# Fitting an antibody to an SMI1/KNR4 family protein

How does an antibody grip a surface where acidic and amide side chains lie beside aromatic rings? Polar groups give up water when buried and need new partners, while rings need neighbors of a matching shape. This is the problem posed by our target, an SMI1/KNR4 family protein from Streptomyces. All structures and binding effects here are computed, with no experimental measurement behind them.

Target sequence: MSNDVIAAWDRIESRMRLHPPAYPVPPGASDELIAEVEAEFGFLLPADLRTLWRRCGGPVGPLTPEGEVLLGVRQTLDTYHLLKHPGAWETKWIPFTADEPDDPFSGTFIDAVTGLIGSWNRQDFSQLYDVDSTLTGYLTEVADELR

Starting antibody Fv: VH: DVQLQESGPSLVKPSQTLSLTCSVTGDSNPYSFYSWIRKFPGNRLEYMGFVDYDDDTFYNPSLKSRISITRDTSKNQYYLDLNSVTTEDTATYYCANVGLKYWGQGTLVTVSA VL: DIVLTQSPATLSVTPGNSVSLSCRASQSVRINLHWYQQKSHESPRLLIKYAKTLLSGIPSRFSGSGSGTDFTLSINSVETEDFGMYFCQQSKKKNYTFGGGTKLEIK

Co-folded model of the target and the binder:
Amino acid sequence: MSNDVIAAWDRIESRMRLHPPAYPVPPGASDELIAEVEAEFGFLLPADLRTLWRRCGGPVGPLTPEGEVLLGVRQTLDTYHLLKHPGAWETKWIPFTADEPDDPFSGTFIDAVTGLIGSWNRQDFSQLYDVDSTLTGYLTEVADELR
Amino acid sequence: DVQLQESGPSLVKPSQTLSLTCSVTGDSNPYSFYSWIRKFPGNRLEYMGFVDYDDDTFYNPSLKSRISITRDTSKNQYYLDLNSVTTEDTATYYCANVGLKYWGQGTLVTVSA
Amino acid sequence: DIVLTQSPATLSVTPGNSVSLSCRASQSVRINLHWYQQKSHESPRLLIKYAKTLLSGIPSRFSGSGSGTDFTLSINSVETEDFGMYFCQQSKKKNYTFGGGTKLEIK
Repeated sequence: MSNDVIAAWDRIESRMRLHPPAYPVPPGASDELIAEVEAEFGFLLPADLRTLWRRCGGPVGPLTPEGEVLLGVRQTLDTYHLLKHPGAWETKWIPFTADEPDDPFSGTFIDAVTGLIGSWNRQDFSQLYDVDSTLTGYLTEVADELR
Repeated sequence: DVQLQESGPSLVKPSQTLSLTCSVTGDSNPYSFYSWIRKFPGNRLEYMGFVDYDDDTFYNPSLKSRISITRDTSKNQYYLDLNSVTTEDTATYYCANVGLKYWGQGTLVTVSA
Repeated sequence: DIVLTQSPATLSVTPGNSVSLSCRASQSVRINLHWYQQKSHESPRLLIKYAKTLLSGIPSRFSGSGSGTDFTLSINSVETEDFGMYFCQQSKKKNYTFGGGTKLEIK
């Protein structure tokens, strides 16, 4: 289990406690909630994402003033169903941010097979890999932007 | 290939409701969204909103409660109603898919007494 | 609303020369930025989606770059058929917004 996700998150959380966003930092999600949602997916979710949720259950953000909101565990499942339902979504792509957590239109996903980050948009349901390579990479760039 | 065509009146009087129809052919995707966009004199484009495959809508806040977008899936038609028009609503109106890849030809609507 | 500012408003170019068109967003849109061409009496034509993905059938002399707030459409070796209006559009939010456009005209 990589601690790099926690280190990147701690940098972000410290700044958000000084300048609280619209969705302030919540408690971590329970193992029970994570397991329940994982059972509904029908496959193991990325370990780094589960680690993040135990630290911060979401929603939280925008992570930067111009950034996206990190989804909560249940919101990730709801967003997954929204995206998968149109039939254009890869089974193991897990949305983890959105522009709005309760009415998502665009955001990022993590590929549960590769650990790589991509972008999603309801505009055409096409998916593009992003320049962010991993969840840790994504969070590190967010933390750097906050400086 | 997907084809879209707008139809409706070209002249509407102030305070009336502008009503347009978009007819869509060649789209076999049941999850497609369709949108309305208008282009004002002076080349300014404004996104008006969409209706999705569950009949959920989004409307540009600038249009507030004046706008309604609906559909008839049996005819594959999408409808724009814009209430209480003024001369500032004079524009070319387009329908497009939500991806804004497929556009109708546009229809000029003039609002004039 | 996310404001898109295009510059220059008008760009005069001799065919064969290369040009770059700018679109700046008032907040980050990540890659959710798209480029359109509109010639007189035509509907907008999508050229590039998600900042840099060229649509099928669009000549390879067109390219896009950027992410976040600063985006560029480049045309290598402008041809006479390329003159017209160009505008950017963001889809980060479902309230899409468009830039004011750049008119590409013959010098």

Numbering runs sequentially along each chain. Antibody residues carry VH or VL, and unlabelled residues belong to the target. Each mutant is made from and compared with the current lead, initially the starting design.

## The CDR3 loops and their neighbors

What happens if VL takes T to A at position 53, Q to K at position 89 and Y to W at position 96?

Prediction: computed binding goes down sharply. In the current lead, VL Y96 rests against F105 and Q123, while VL T53 grazes L128 and VL Q89 grazes Q123. The mutant cannot be placed reliably, so its contacts offer no explanation.

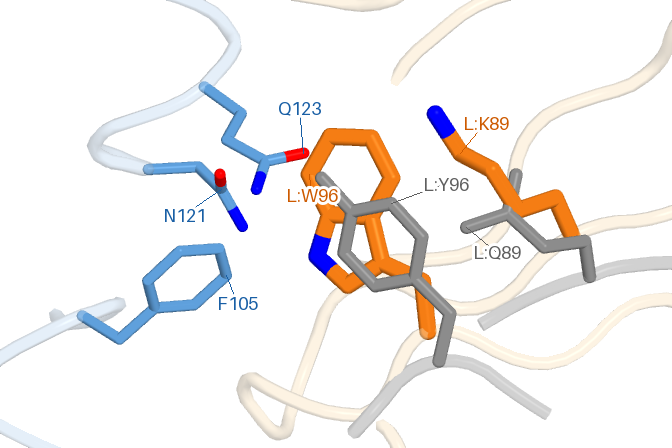
VL Y96W and Q89K near F105, N121 and Q123, with old side chains gray, new ones orange and target residues blue. These views use one predicted model apiece and draw its polar contacts as dashes; the text counts only contacts that most of the models share.

How about G to T at VH position 99, with K to H at VL position 92?

Prediction: the mutant ranks far worse. VH G99 hydrogen bonds to Q123 through its backbone, whereas threonine only packs against Q123 and D124. VL H92 still bonds to S106 but loses lysine's bond to the E66 backbone. Either loss could matter.

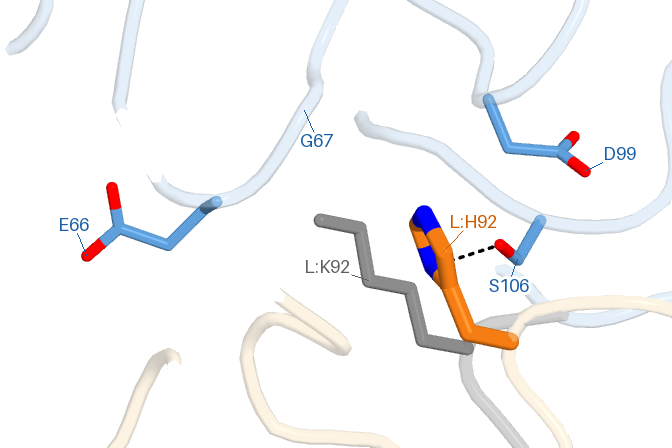
VL K92H beside E66, D99 and S106.

Suppose VL takes Q to F at position 89 and S to F at position 91?

Prediction: predicted affinity falls steeply. VL S91 hydrogen bonds to N121 and Q123, with VL Q89 nearby. No dependable pose emerges for the mutant; the rings may be too bulky and nonpolar for these amides.

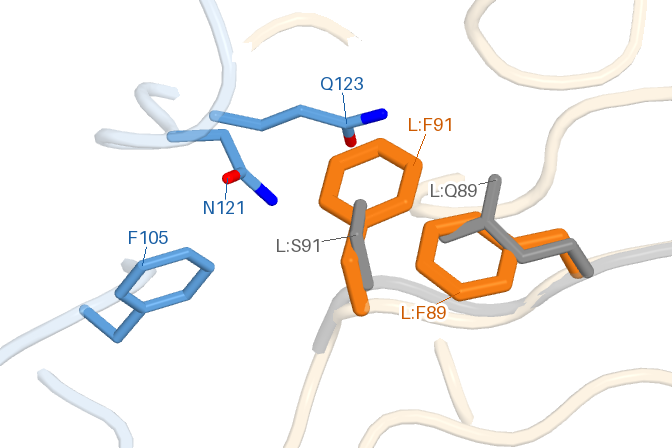
VL S91F and Q89F, laid onto the earlier pose, near F105, N121 and Q123.

What does K to R at VL position 93 do?

Prediction: computed binding is essentially unchanged, and the change is not kept. Both side chains only brush D99 and F105. Elsewhere, VL K49 loses its salt bridge to D124.

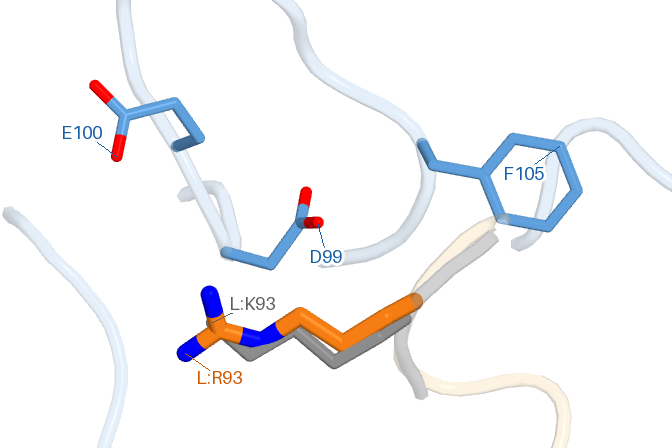
VL K93R near D99, E100 and F105.

And Y to W at VL position 96, by itself?

Prediction: this mutant is far inferior by the score. Tyrosine's packing against F105 and Q123 gives way to an uncertain pose, perhaps because the larger indole does not fit. This change alone could account for the first mutant's result.

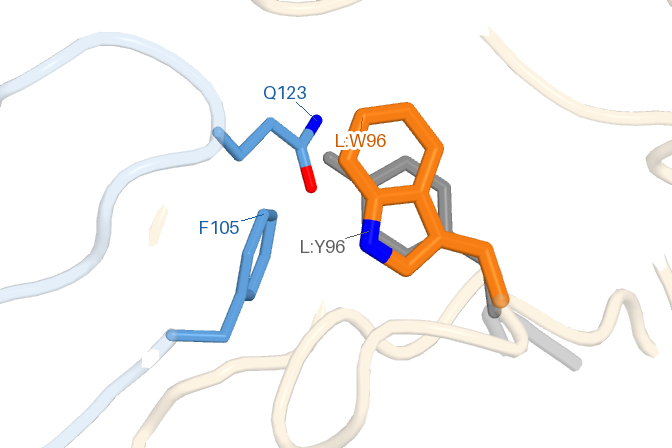
VL Y96W beside F105 and Q123.

## The CDR1 loops and the R122 patch

What follows from R to G at VL position 30?

Prediction: predicted affinity rises, and this becomes the current lead. Arginine's salt bridge to D130 disappears, and glycine merely skims E66. However, VL S28 now packs against P65 and E66, and VH Y53 bonds to the L82 backbone. Glycine may let the loop, and the whole Fv, settle differently.

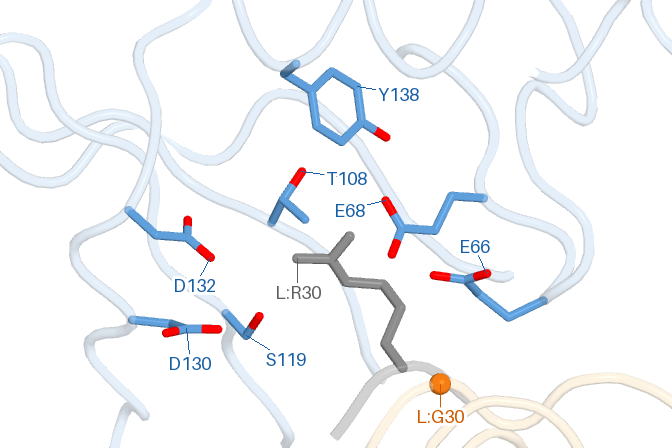
VL R30G with E66, S119 and D130 among the surrounding residues.

How does F to H at VH position 33 fare?

Prediction: it ranks worse. Phenylalanine lies against R122 and F125, which the smaller, more polar histidine hardly reaches. The salt bridge from VH D52 to R122 also goes. This patch seems to prefer a hydrophobic ring.

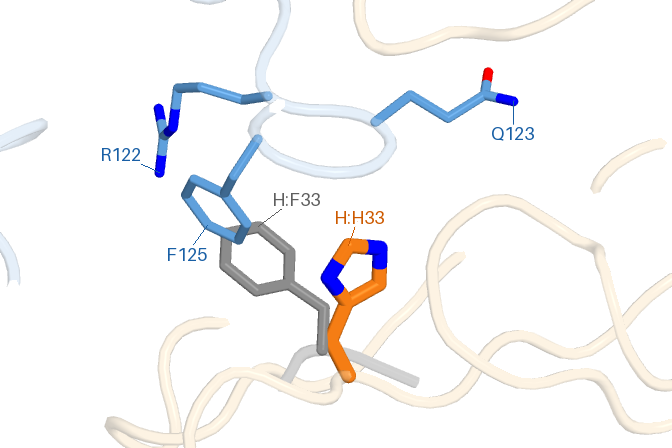
VH F33H beside R122, Q123 and F125.

What if D to N at VH position 52 accompanies S to D at VL position 91?

Prediction: predicted affinity decreases greatly. Neutral VH N52 cannot keep the salt bridge to R122. VL D91 still bonds to N121 but gives up serine's contacts with Q123, and its charge may be unwelcome near D124. The two effects cannot be separated.

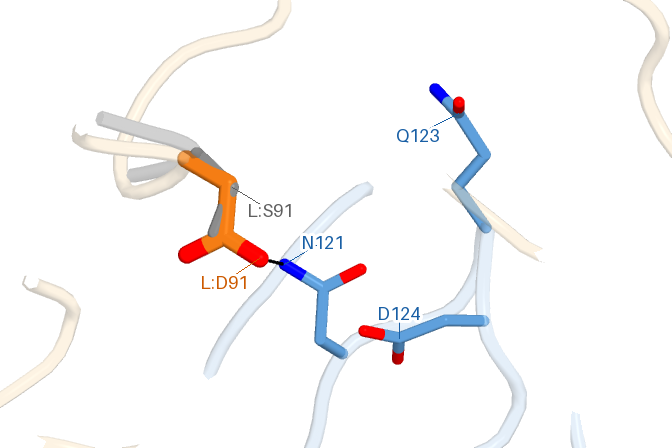
VL S91D near N121, Q123 and D124.

## CDR-L3 and the surrounding loops

What comes of L to E at position 55, K to R at position 93 and Y to L at position 96, all in VL?

Prediction: computed binding goes up, and all three changes carry forward. VL K93, which pairs with E100 in the current lead, becomes an arginine holding D99 by a salt bridge and a bond to its backbone. VL L96 keeps tyrosine's contact with F105 but leaves Q123. Neither residue at VL position 55 has a steady partner. Arginine alone made no difference earlier, so its value may depend on its surroundings.

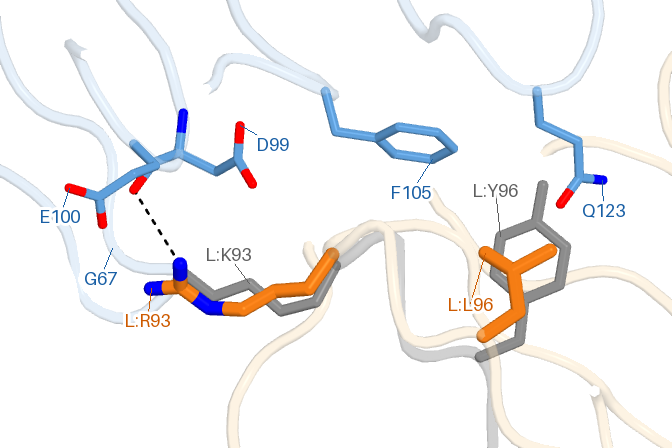
VL K93R and Y96L near D99, E100, F105 and Q123.

Where does D to E at VH position 54 take us?

Prediction: the mutant ranks about level, so the current lead stays. Neither acid engages the target consistently, which probably makes the extra length immaterial.

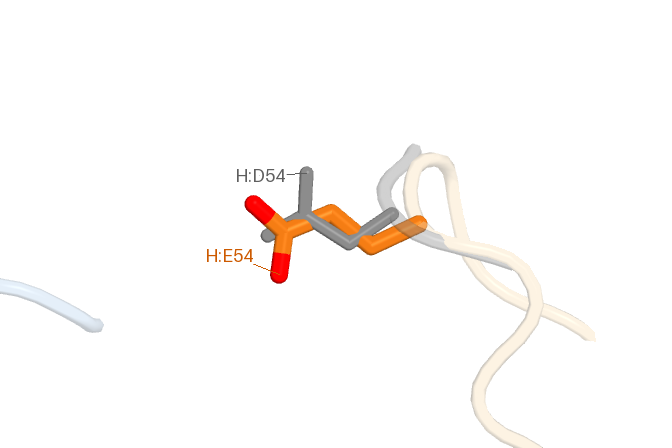
VH D54E, with no target residue close enough to draw.

What about S to P at VH position 32, with L to M at VL position 96?

Prediction: predicted affinity holds roughly steady, and neither change is kept. VH position 32 has no lasting contact either way. VL M96 reaches Q123 as well as F105, but VH G99 loses a backbone bond to Q123, possibly offsetting the gain.

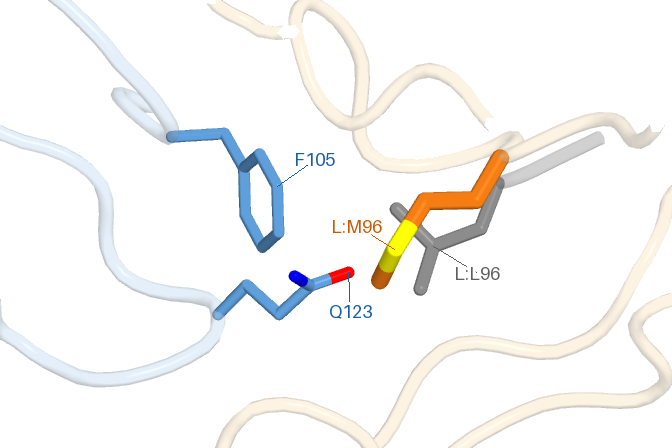
VL L96M beside F105 and Q123.

How does the site respond to Y to N at VH position 31 and V to Y at VL position 29?

Prediction: computed binding goes down. VH Y31 covers H85 and P86, while asparagine touches P86 and F125. VL Y29 loses valine's faint contact with E66. Lost packing on H85 is one plausible cause, but neither change is tested alone.

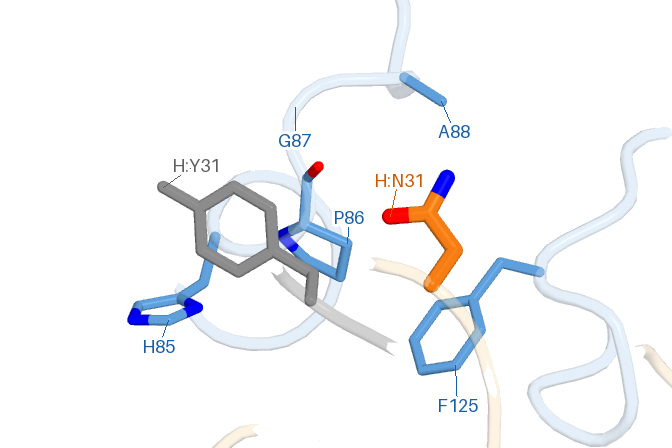
VH Y31N near H85, P86 and F125.

## Around the N121 strand

What results from Y to V at VH position 53 and S to L at VL position 91?

Prediction: a large decrease in predicted affinity. VH Y53 packs against H85 and bonds to the L82 backbone; valine does neither. VL L91 retains the backbone bond to N121 but replaces serine's side-chain bond with packing. Both changes remove a bonded hydroxyl, and either may be costly.

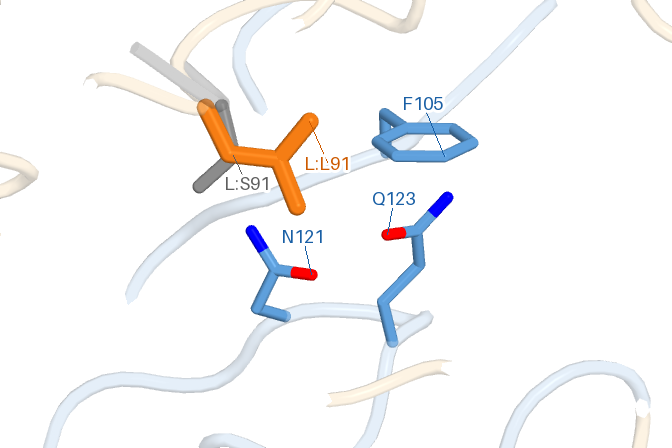
VL S91L near F105, N121 and Q123.

What is the effect of Y to L at VL position 50?

Prediction: the two are comparable by the score, and tyrosine stays. The ring contacts N121, D124, S126 and L128, with a hydrogen bond to D124, whereas leucine meets F125 and Q127. New contacts, including a salt bridge from VL K52 to D130, may compensate.

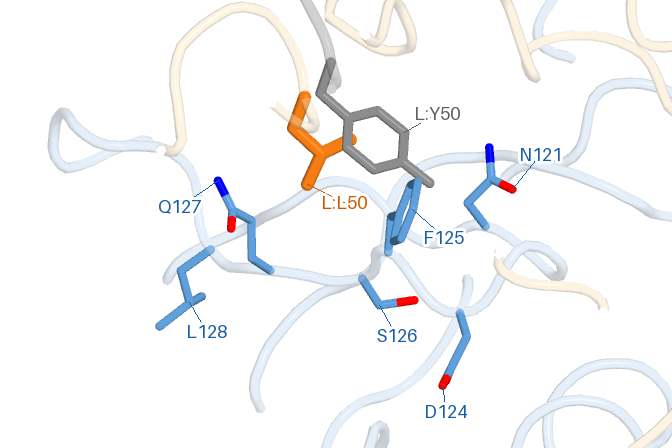
VL Y50L among N121, D124, F125, S126, Q127 and L128.

Suppose VL receives S to Y at position 28, N to K at position 32 and S to K at position 91?

Prediction: the mutant ranks much worse. VL Y28 leaves P65 and E66 for E145. VL K32 and VL K91 form salt bridges with E68 and D124 respectively, but give up the side-chain hydrogen bonds to N121. VH G99 and VL Q89 also lose bonds to Q123. The new charge pairs apparently cannot replace these contacts.

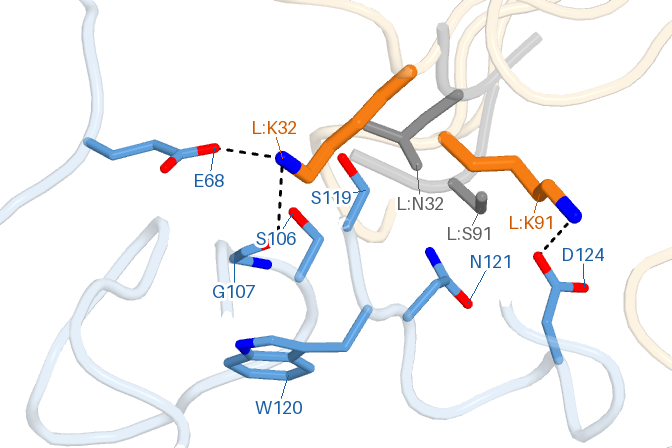
VL S91K and N32K near E68, S106, N121 and D124.

## The D99 and Q123 loops

How does R to Q at VL position 93 compare?

Prediction: predicted affinity falls. Arginine holds both the carboxylate and the backbone of D99, while the shorter, neutral glutamine only grazes D99 and F105. This single change suggests that arginine's grip contributes in the current lead.

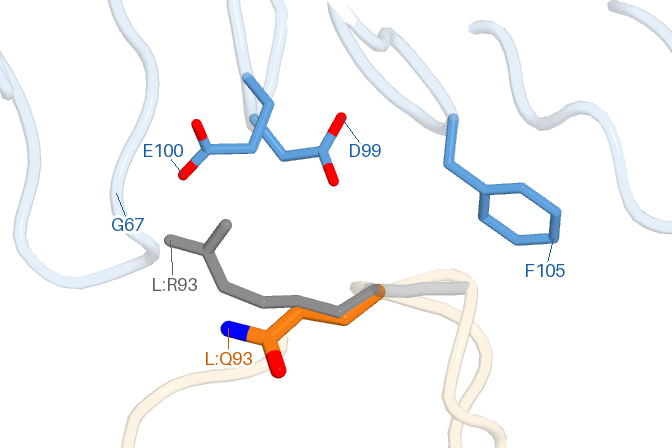
VL R93Q near D99, E100 and F105.

What happens when VH takes Y to S at position 34 and V to G at position 98?

Prediction: the mutant is superior by the score and becomes the current lead. VH position 34 has no stable contact before or after, and VH position 98 trades a light touch on Q123 for one on D124. The links from VH D52 to R122 and from VH Y53 to L82 are lost, so the contacts do not explain the gain.

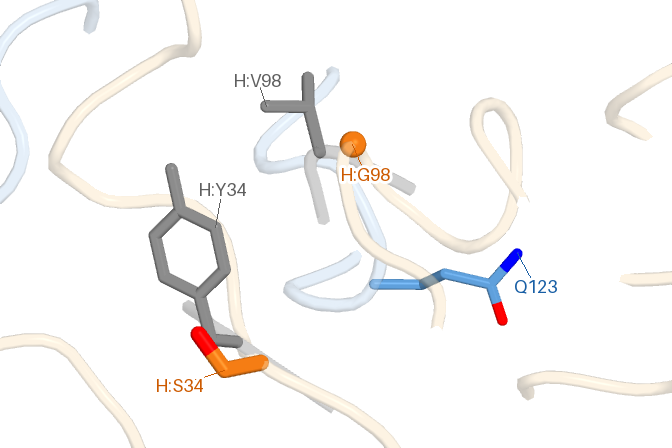
VH V98G and Y34S, shown with Q123.

## The whole interface

That mutant is the best overall and ranks far better than the start, with a confidently modelled interface. It carries VH Y34S and V98G, together with VL R30G, L55E, K93R and Y96L.

Final sequence: VH: DVQLQESGPSLVKPSQTLSLTCSVTGDSNPYSFSSWIRKFPGNRLEYMGFVDYDDDTFYNPSLKSRISITRDTSKNQYYLDLNSVTTEDTATYYCANGGLKYWGQGTLVTVSA VL: DIVLTQSPATLSVTPGNSVSLSCRASQSVGINLHWYQQKSHESPRLLIKYAKTLESGIPSRFSGSGSGTDFTLSINSVETEDFGMYFCQQSKRKNLTFGGGTKLEIK

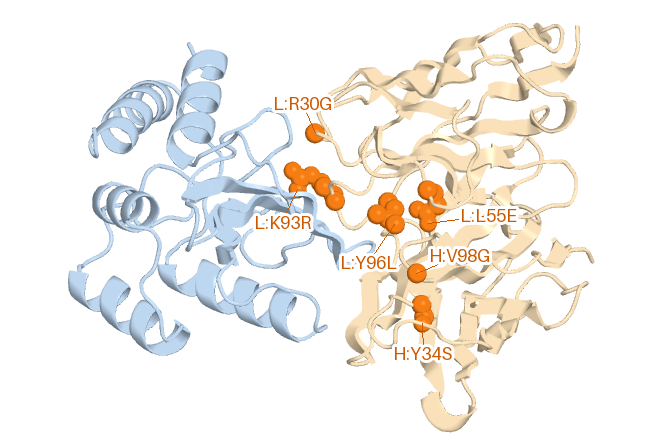
The final complex, with the target pale blue, the antibody pale orange and side chains that differ from the start as orange spheres.

So what does this target want? At the center, the predictions favor neutral hydrogen-bonding partners: VL N32 and VL S91 for N121, and VL Q89 and the VH G99 backbone for Q123. Around them they favor hydrophobic packing, with VH F33 against R122 and F125, VH Y31 and VH Y53 at P86 and H85, and leucine or methionine at VL position 96 against F105. VL position 50 accepts tyrosine or leucine.

Along the acidic loops, the favored design places VL K92 at E68, VL R93 near D99 and VL K94 at D103. Yet salt bridges alone are a poor guide, since glycine outranks a paired arginine at VL position 30.

The predictions argue against tryptophan at VL position 96, histidine at VH position 33 and glutamine at VL position 93. They also counsel keeping serine at VL position 91: every mutant that enlarges it ranks far worse, although each carries other changes too.